# Fitting an antibody to a charged surface on a CBS domain protein

A surface crowded with charges poses a difficult chemical problem, because its polar groups are already well served by water and a binder must compensate for any water it displaces. The site in this study was such a surface, with arginines and acidic residues interspersed among nonpolar ones, mostly on helices and loops. It belonged to a CBS domain-containing protein from the Terrabacteria group, of which the sequence below may be a single domain.

Target sequence: MSPRAAWRLESLGFTQVFDYTAGKADWFAFGLPAEGKLAELPRAGEAARRDVPTCRLTERVGDVRTRVEAAGWDTCLVVNEEGVVLGRLRAEALGADAAALVETIMEPGPTTIRPNTLLEAITTRMQARKVDSVVVSTSDGRLVGVLFRSDAARRLADVQGASEGGV

The binder was an antibody Fv with heavy (VH) and light (VL) variable domains, each numbered sequentially rather than by an antibody scheme.

Starting design: VH: EVQLVQSGAEVKKPGESLKISCKGSGYTYTIGWIGWVRQMPGKGLEWMGIILLGDSVTRYSPSFQGQVTISADKSITTAYLQWSSLKASDTAMYYCARFGRSGGEVELHWGQGTLVTVSS VL: DIVMTQTPLSSPVTLGQPASISCRSSQSLDVPGVPPSLYWLQQRPGQPPRLLIYEAFIRASGVPDRFSGSGAGTDFTLKISRVEAEDVGVYYCMQKSEATWTFGGGTKVEIK

Predicted structure:
């Protein structure tokens, strides 16, 4: 017996991804190789949490909510079968009617950053905008993880401590 | 601020039923879970099970499956741990706990404990 | 499923000296790109447990910097760099897989 649900999710998720992911941060991510101290600077991809829960467009919120709660999270990223980010469910959306389809309640097309974004730069922007998290993806929109401002700050402090310890 | 307040100590005889409570505040009750942990006198911590608050889904440790019932009343933000027939070996401290994330930080909040004494 | 083994069972320590507590899991906790699901708890006498370290390395809010966590794979360590009187109690490691927790047997830290 084959899983019918997996087959449907794969078919549906692929089409919507290309319309959203086109070109968003590609030029910014296309940079020259860093050298010396710049090459050692921490990047968003290193601090991003990769265990963020994911779900598919055709899932029901009730099933997704159960999985997200069990993982100890309060958010979920909607992806297709290739892992391209289509949307986000925040805590409020996860509290919706259990029978609702993800695609009808999700926040579509979240803004993403590249894994090679400098961690200090994105942390400064997150602080200025009072944003607690940002989605990290490849240039073609494939999910890498979620960067939390608190994790970013901790990673920056660790790097500073290691540099100073090398006296 | 997340707080978990448990019901008071209980003294019971074998064969009696008991239902103890854990009232939560300071978090979104519809998203999250409340877990139960047993600590027998002079012993360590034992995971008993949880209730996932969104749809009241319960999951039990294999050691406690069929031994207790975990439930919740979302209207008063309260989880319960219940025995239909207590045994002397149920004498222990019982804690409720909530695991969650706030921003990127992990939080693990514990109730103050409910001492259950079962003696003939 | 996963078994957590702590050593030592008791750690009597002279005030101001370091303490080191080991926790071994029966299976590796390494998952690429995922922080280890390993936690350290402190239980002072007569009190409920409290979170000290989460994800093997990260101090919870309000935990003094004399507490630190390290390790990978199956072997994890909690260190107290300078034990203070308030550090007396039982320390537990804990592994979490979604909705299931597994505790170590505990290590009693006491002043000798």
């Amino acid at each position: 017996m084959s899983p019918r649900a997996a087959w449907r999710l794969e078919s549906l998720g692929f089409t919507q991804v290309f319309d959203y992911t086109a070109g968003k941060a590609d030029w910014f991510a296309f940079g020259l190789p860093a050298e010396g101290k710049l090459a050692e600077l921490p990047r968003a991809g290193e601090a991003a949490r990769r265990d963020v829960p994911t779900c598919r467009l055709t899932e029901r919120v009730g099933d997704v909510r159960t999985r997200v709660e069990a993982a100890g999270w309060d958010t979920c990223l909607v992806v297709n079968e290739e892992g391209v980010v289509l949307g986000r469910l925040r805590a409020e959306a996860l509290g919706a009617d259990a029978a609702a389809l993800v695609e009808t309640i999700m926040e579509p097309g979240p803004t993403t950053i590249r894994p090679n974004t400098l961690l200090e730069a994105i942390t400064t922007r997150m602080q200025a905008r009072k944003v607690d998290s940002v989605v990290v993806s490849t240039s073609d929109g494939r999910l890498v993880g979620v960067l939390f401002r608190s994790d970013a700050a901790r990673r920056l402090a660790d790097v500073q401590g290691a540099s100073e310890g090398g006296v | 601020e997340v707080q978990l307040v448990q019901s008071g100590a209980e003294v019971k005889k074998p064969g009696e039923s008991l239902k103890i409570s854990c009232k939560g505040s300071g978090y979104t009750y519809t998203i999250g879970w409340i877990g139960w942990v047993r600590q027998m006198p002079g012993k360590g911590l034992e995971w008993m099970g949880i209730i996932l608050l969104g749809d009241s889904v319960t999951r039990y440790s294999p050691s406690f499956q069929g031994q207790v019932t975990i439930s919740a009343d979302k209207s008063i933000t309260t989880a319960y741990l219940q025995w239909s027939s207590l045994k002397a070996s149920d004498t222990a401290m019982y804690y409720c706990a909530r695991f969650g994330r706030s921003g990127g930080e992990v939080e693990l909040h514990w109730g103050q404990g409910t001492l259950v004494t079962v003696s003939s | 499923d996963i078994v957590m083994t702590q050593t030592p069972l008791s750690s009597p320590v002279t005030l101001g000296q370091p303490a080191s507590i080991s926790c071994r899991s029966s299976q590796s906790l390494d998952v690429p790109g995922v922080p280890p699901s390993l936690y350290w708890l402190q239980q002072r006498p007569g009190q409920p447990p409290r979170l000290l370290i989460y994800e093997a390395f990260i101090r919870a809010s309000g935990v003094p910097d004399r507490f630190s966590g390290s390790g990978a794979g199956t072997d994890f360590t909690l260190k107290i760099s300078r034990v203070e009187a308030e550090d007396v109690g039982v320390y537990y490691c804990m592994q979490k897989s979604e909705a299931t927790w597994t505790f170590g047997g505990g290590t009693k830290v006491e002043i000798k």

Each trial made one or more swaps in the baseline, meaning the best design up to that point. All structures and outcomes came from computation, and none was measured by experiment.

## Trial 1. VH position 104

The variant with G to N at position 104 of VH showed a predicted gain in affinity for the target. The starting design could not be placed reliably, so there were no earlier contacts to compare. In the variant, VH N104 in CDR-H3 rested against target R49 and F148 and formed hydrogen bonds with target S150 and D151.

An asparagine amide can both donate and accept hydrogen bonds, and it plausibly gave the loop an anchor that glycine could not supply. The swap was kept.

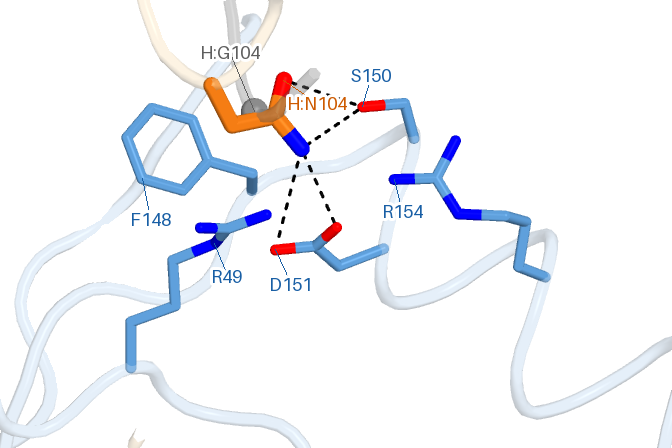
G to N at position 104 of VH, with the old residue in gray, the new side chain in orange and target R49, F148, S150, D151 and R154 in blue. These views use one predicted model apiece and draw its polar contacts as dashes; the text follows the consensus of the predictions, so the two can differ.

## Trial 2. VH position 33

For W to F at position 33 of VH, predicted binding improved relative to the baseline. In CDR-H1, VH W33 had donated a hydrogen bond to the backbone of target E69, whereas F33 only grazed that residue.

Losing a hydrogen bond did not explain the gain, although the smaller ring may have been easier to accommodate beside the target helix. VH F33 was carried forward.

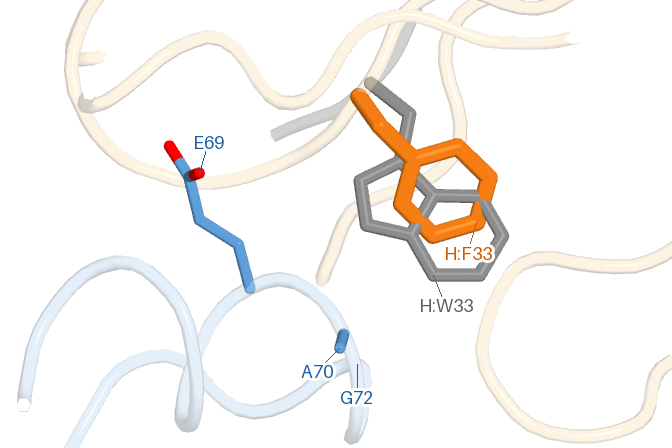
W to F at position 33 of VH, shown with target E69, A70 and G72.

## Trial 3. VH position 102

With S to K at position 102 of VH, predicted binding went up. Both the old and new CDR-H3 residues made only marginal contact with target D74. Elsewhere, VH I31 left target D74 and L94 and settled against target E69.

No salt bridge appeared, but opposite charges attract at a distance, so the lysine may have benefited from lying near the aspartate. VH K102 joined the baseline.

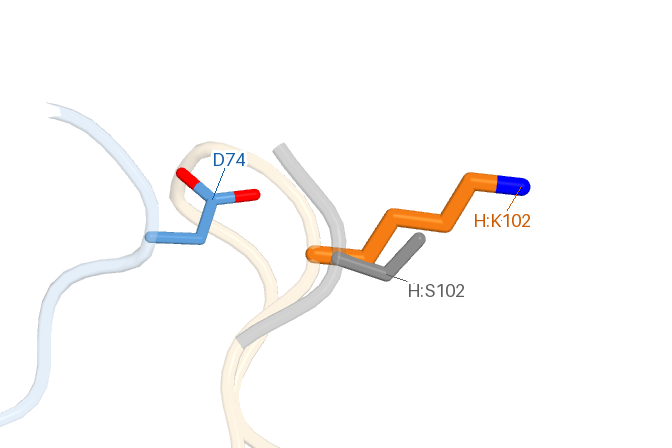
S to K at position 102 of VH, shown with target D74.

## Trial 4. VH positions 54 and 104

After G to L at position 54 and N to G at position 104, both in VH, the antibody was predicted to bind more loosely. In CDR-H2, VH position 54 traded a backbone hydrogen bond to target E69 for packing against target R65. VH position 104 lost its contacts with target F148, S150 and D151 and made a backbone hydrogen bond to target R49 instead.

Hydrogen bonds from VH D55 to target T66 and from the VH G103 backbone to target D74 also disappeared. In exchange, VH L52 met target T66, and VL K96 bonded to the backbone of target A70. Removing the asparagine was a plausible cause of the loss, though this trial alone could not separate the swaps. The pair was discarded.

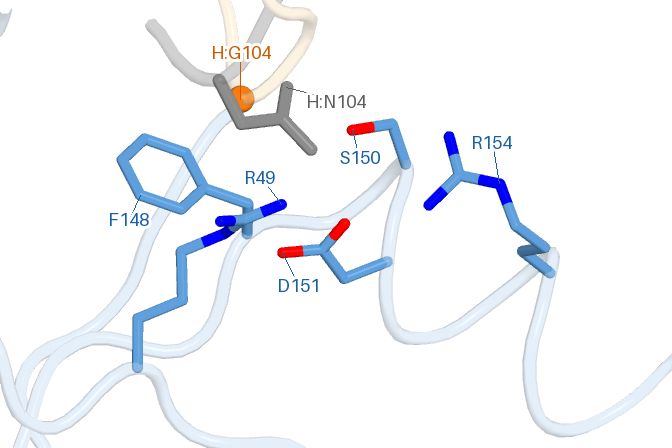
N to G at position 104 of VH, shown with target R49, F148, S150, D151 and R154.

## Trial 5. VH position 54

The change of G to L at position 54 of VH, made alone, was roughly neutral for predicted binding. The backbone hydrogen bond to target E69 gave way to leucine packing against target R65 and E69, while VH D55 came close to the like charge of E69.

These effects may have cancelled, and the baseline stayed as it was. The result also pointed to the removal of VH N104 as the harmful part of trial 4.

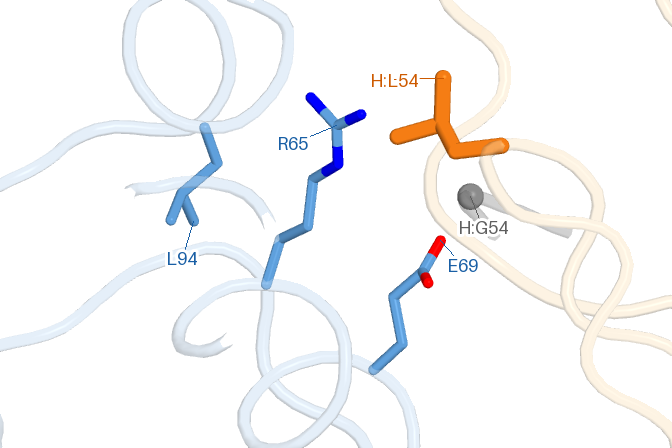
G to L at position 54 of VH, shown with target R65, E69 and L94.

## Trial 6. VH positions 29 and 54

With Y to S at position 29 and G to L at position 54, both in VH, computed affinity was higher than the baseline's. VH position 29, in CDR-H1, merely brushed target A91 before and after. VH L54 lacked the glycine's hydrogen bond and lay only lightly against target R65 and E69.

The clearer changes involved neighbors: VH I31 gained packing against target D74 and A91, and VH L52 exchanged target A70 for T66. Since the leucine alone had been neutral, the serine probably helped, by itself or together with it, perhaps by letting the loops resettle. Both swaps were kept.

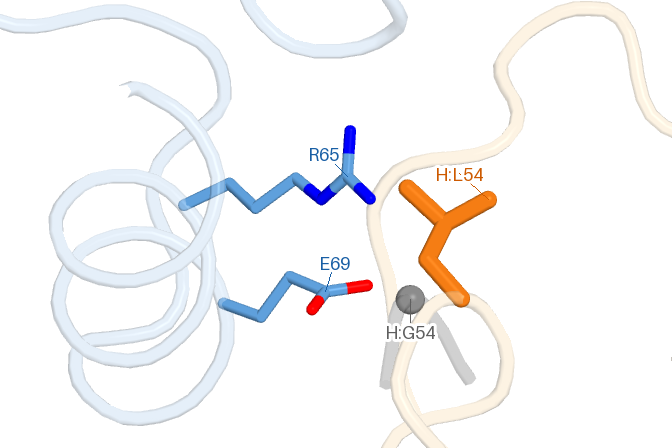
G to L at position 54 of VH, shown with target R65 and E69.

## Trial 7. VH position 52 and VL position 99

The variant combining L to R at position 52 of VH with A to I at position 99 of VL showed a large loss in predicted affinity. VH L52 had nestled against target T66 and E69, and VL A99 in CDR-L3 had shared a backbone-to-backbone hydrogen bond with target A70. The variant had no dependable placement on the target.

Either larger side chain could have crowded this helix, so the blame could not be assigned. Neither was kept.

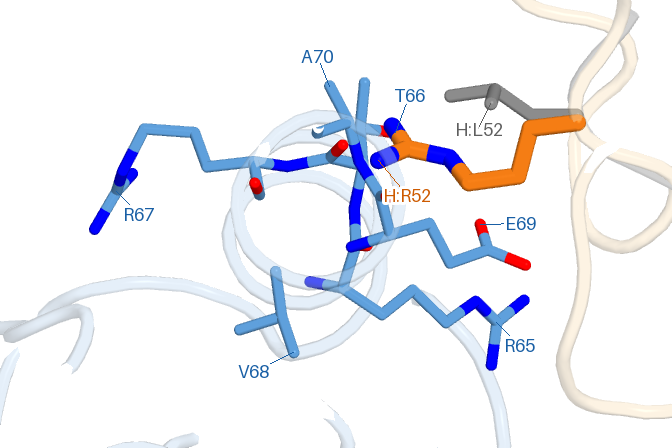
L to R at position 52 of VH, with the variant laid onto the earlier design's pose beside target R65, T66, R67, V68, E69 and A70.

## Trial 8. VH position 102

For K to A at position 102 of VH, predicted binding weakened greatly relative to the baseline. The lysine's faint contact with target D74 vanished, and alanine found no consistent partner. New hydrogen bonds from the VH G32 backbone to target E69 and from VH N104 to target R49 did not compensate.

As in trial 3, the positive charge seemed to matter more than its sparse contact suggested. The lysine stayed.

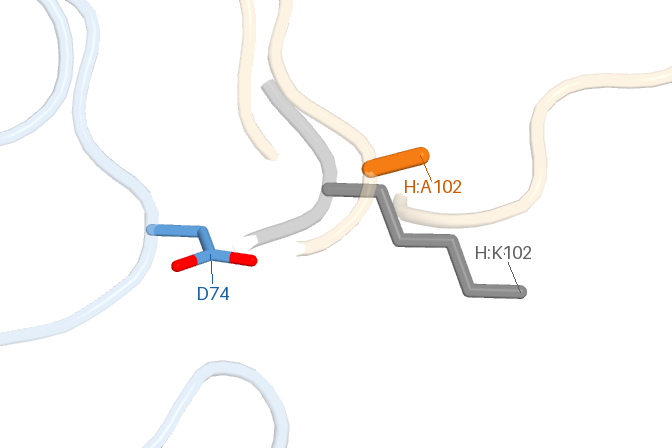
K to A at position 102 of VH, shown with target D74.

## Trial 9. VH position 52

With L to V at position 52 of VH, predicted binding went down sharply. Leucine had lain against both target T66 and E69, but valine scarcely reached E69. VH I31 picked up target R65 and L94, and the VH G32 backbone bonded to target E69.

Valine is also nonpolar but is shorter and branches nearer the backbone, so reach and shape probably mattered here. The swap was dropped.

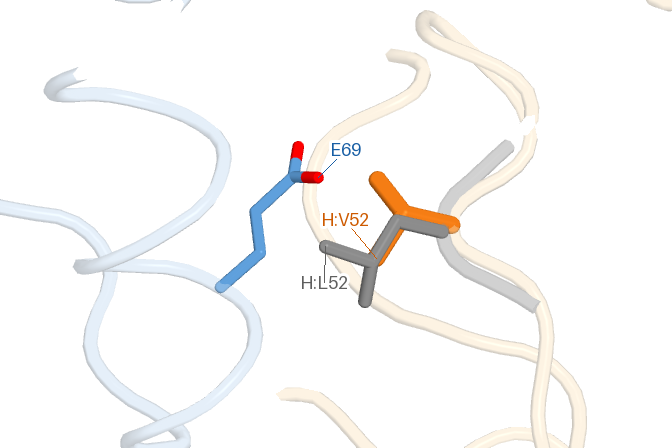
L to V at position 52 of VH, with the old binder laid onto the new pose beside target E69.

## Trial 10. VL position 98

After E to M at position 98 of VL, the antibody was expected to bind more loosely. The CDR-L3 glutamate had only skimmed target A70, whereas methionine packed against it. VH I31 also gained target L94, and the VH G32 backbone bonded to target E69.

These added contacts did not explain the loss, a reminder that a busier interface need not be a better one. VL E98 was retained.

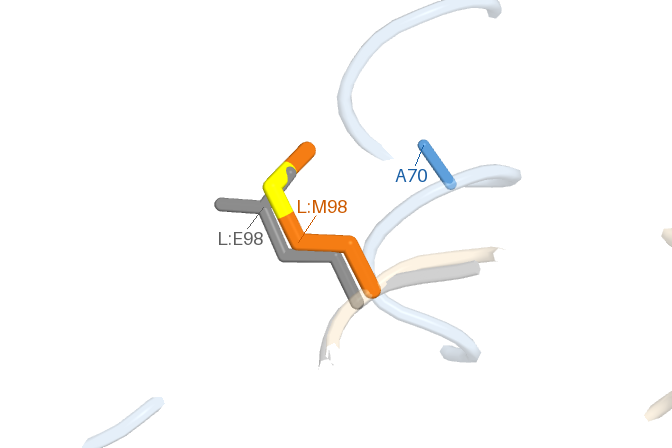
E to M at position 98 of VL, shown with target A70.

## Trial 11. VH position 52

The change of L to Y at position 52 of VH badly hurt predicted binding. Where leucine had fitted against target T66 and E69, the tyrosine variant gave no trustworthy arrangement of the complex.

With no new contacts to inspect, the reason remained an inference: a long, rigid ring may not have fitted against the helix. The baseline was unchanged.

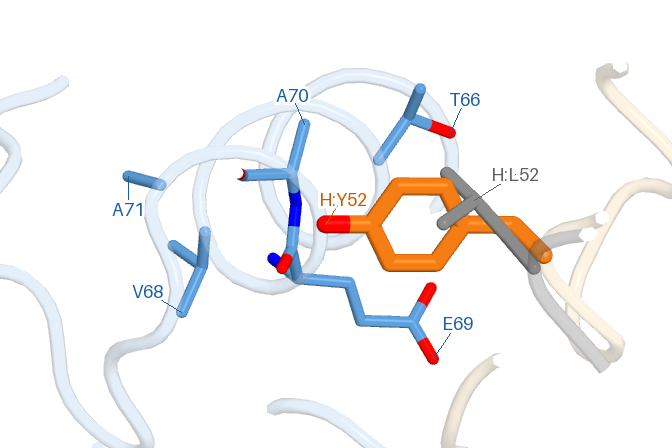
L to Y at position 52 of VH, with the variant laid onto the earlier design's pose beside target T66, V68, E69, A70 and A71.

## Trial 12. VH position 102

With K to N at position 102 of VH, computed affinity was far lower than the baseline's. Asparagine lost the light touch on target D74 and held no stable contact of its own.

Polarity alone was apparently insufficient. Serine, alanine and asparagine all ranked below lysine, consistent with a preference for a long, positive side chain near the aspartate. VH K102 remained.

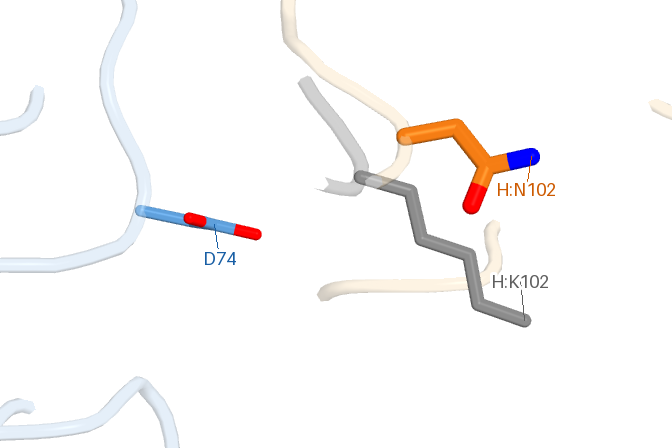
K to N at position 102 of VH, shown with target D74.

## Trial 13. VH position 52

The variant with L to Q at position 52 of VH showed a large predicted loss in affinity. Glutamine still packed against target E69 and added hydrogen bonds to it and to target T66, but gave up the packing on T66. The backbone bond between VL A99 and target A70 also broke, although VH I31, G32 and F33 gained contacts and VH D55 no longer sat close to target E69.

The new hydrogen bonds may not have repaid the cost of taking the amide out of water. Leucine was kept.

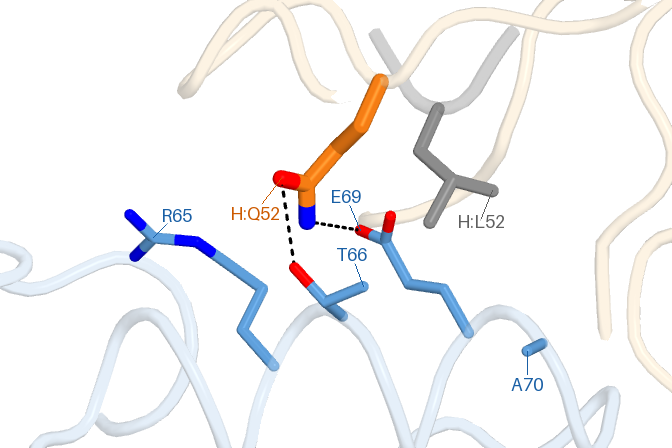
L to Q at position 52 of VH, shown with target R65, T66, E69 and A70.

## Trial 14. VH position 99

For F to P at position 99 of VH, predicted binding was much weakened relative to the baseline. The phenylalanine had covered target G72, where the lack of a side chain lets a ring approach the backbone. The proline variant could not be positioned with confidence.

Proline removed that ring and may also have distorted the base of CDR-H3. The swap was rejected.

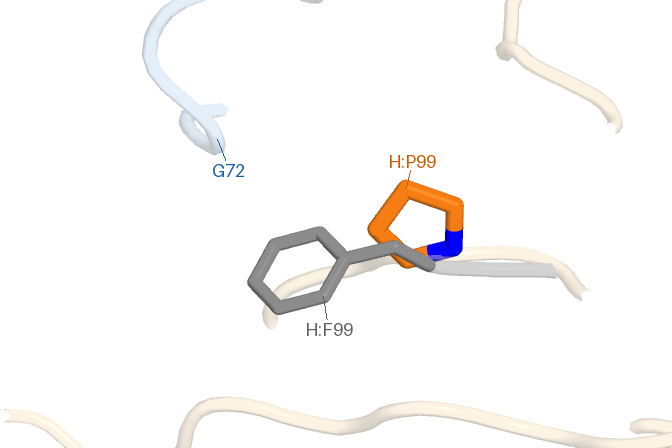
F to P at position 99 of VH, shown with target G72.

## The best design and what the target favored

The design from trial 6 was the best overall, ranking far above the start with a moderately confident predicted interface. It carried S29, F33, L54, K102 and N104 in VH, with VL unchanged.

Final design: VH: EVQLVQSGAEVKKPGESLKISCKGSGYTSTIGFIGWVRQMPGKGLEWMGIILLLDSVTRYSPSFQGQVTISADKSITTAYLQWSSLKASDTAMYYCARFGRKGNEVELHWGQGTLVTVSS VL: DIVMTQTPLSSPVTLGQPASISCRSSQSLDVPGVPPSLYWLQQRPGQPPRLLIYEAFIRASGVPDRFSGSGAGTDFTLKISRVEAEDVGVYYCMQKSEATWTFGGGTKVEIK

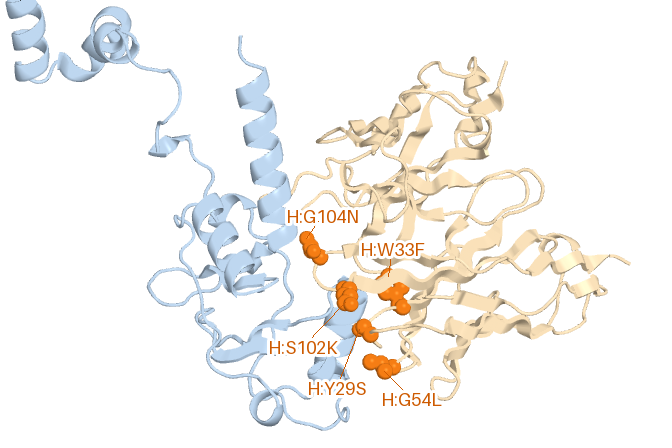
The whole final complex, with the target in pale blue, the binder in pale orange and side chains that differ from the start as orange spheres.

The predictions favored a medium-sized nonpolar side chain at VH position 52 against target T66 and E69, where leucine beat shorter, bulkier and polar alternatives. In CDR-H3, they favored phenylalanine at VH position 99 over target G72, a long positive side chain at VH position 102 near target D74, and an amide at VH position 104 bonding to target S150 and D151. Phenylalanine was preferred to tryptophan at VH position 33, while VH S29 was supported only alongside L54.

Other modelled contacts were never tested individually. These included salt bridges from VH D55 to target R65 and from VL E55 to target R49, packing by VH I31, and backbone bonds from VL G33 and A99 to target R50 and A70, respectively.

The predictions argued against replacing VH L52, neutralizing VH K102 or removing the VH N104 side chain, and against proline at VH position 99 or methionine at VL position 98. On this surface, they appeared to reward suitable shape and well-placed charge more reliably than extra contacts.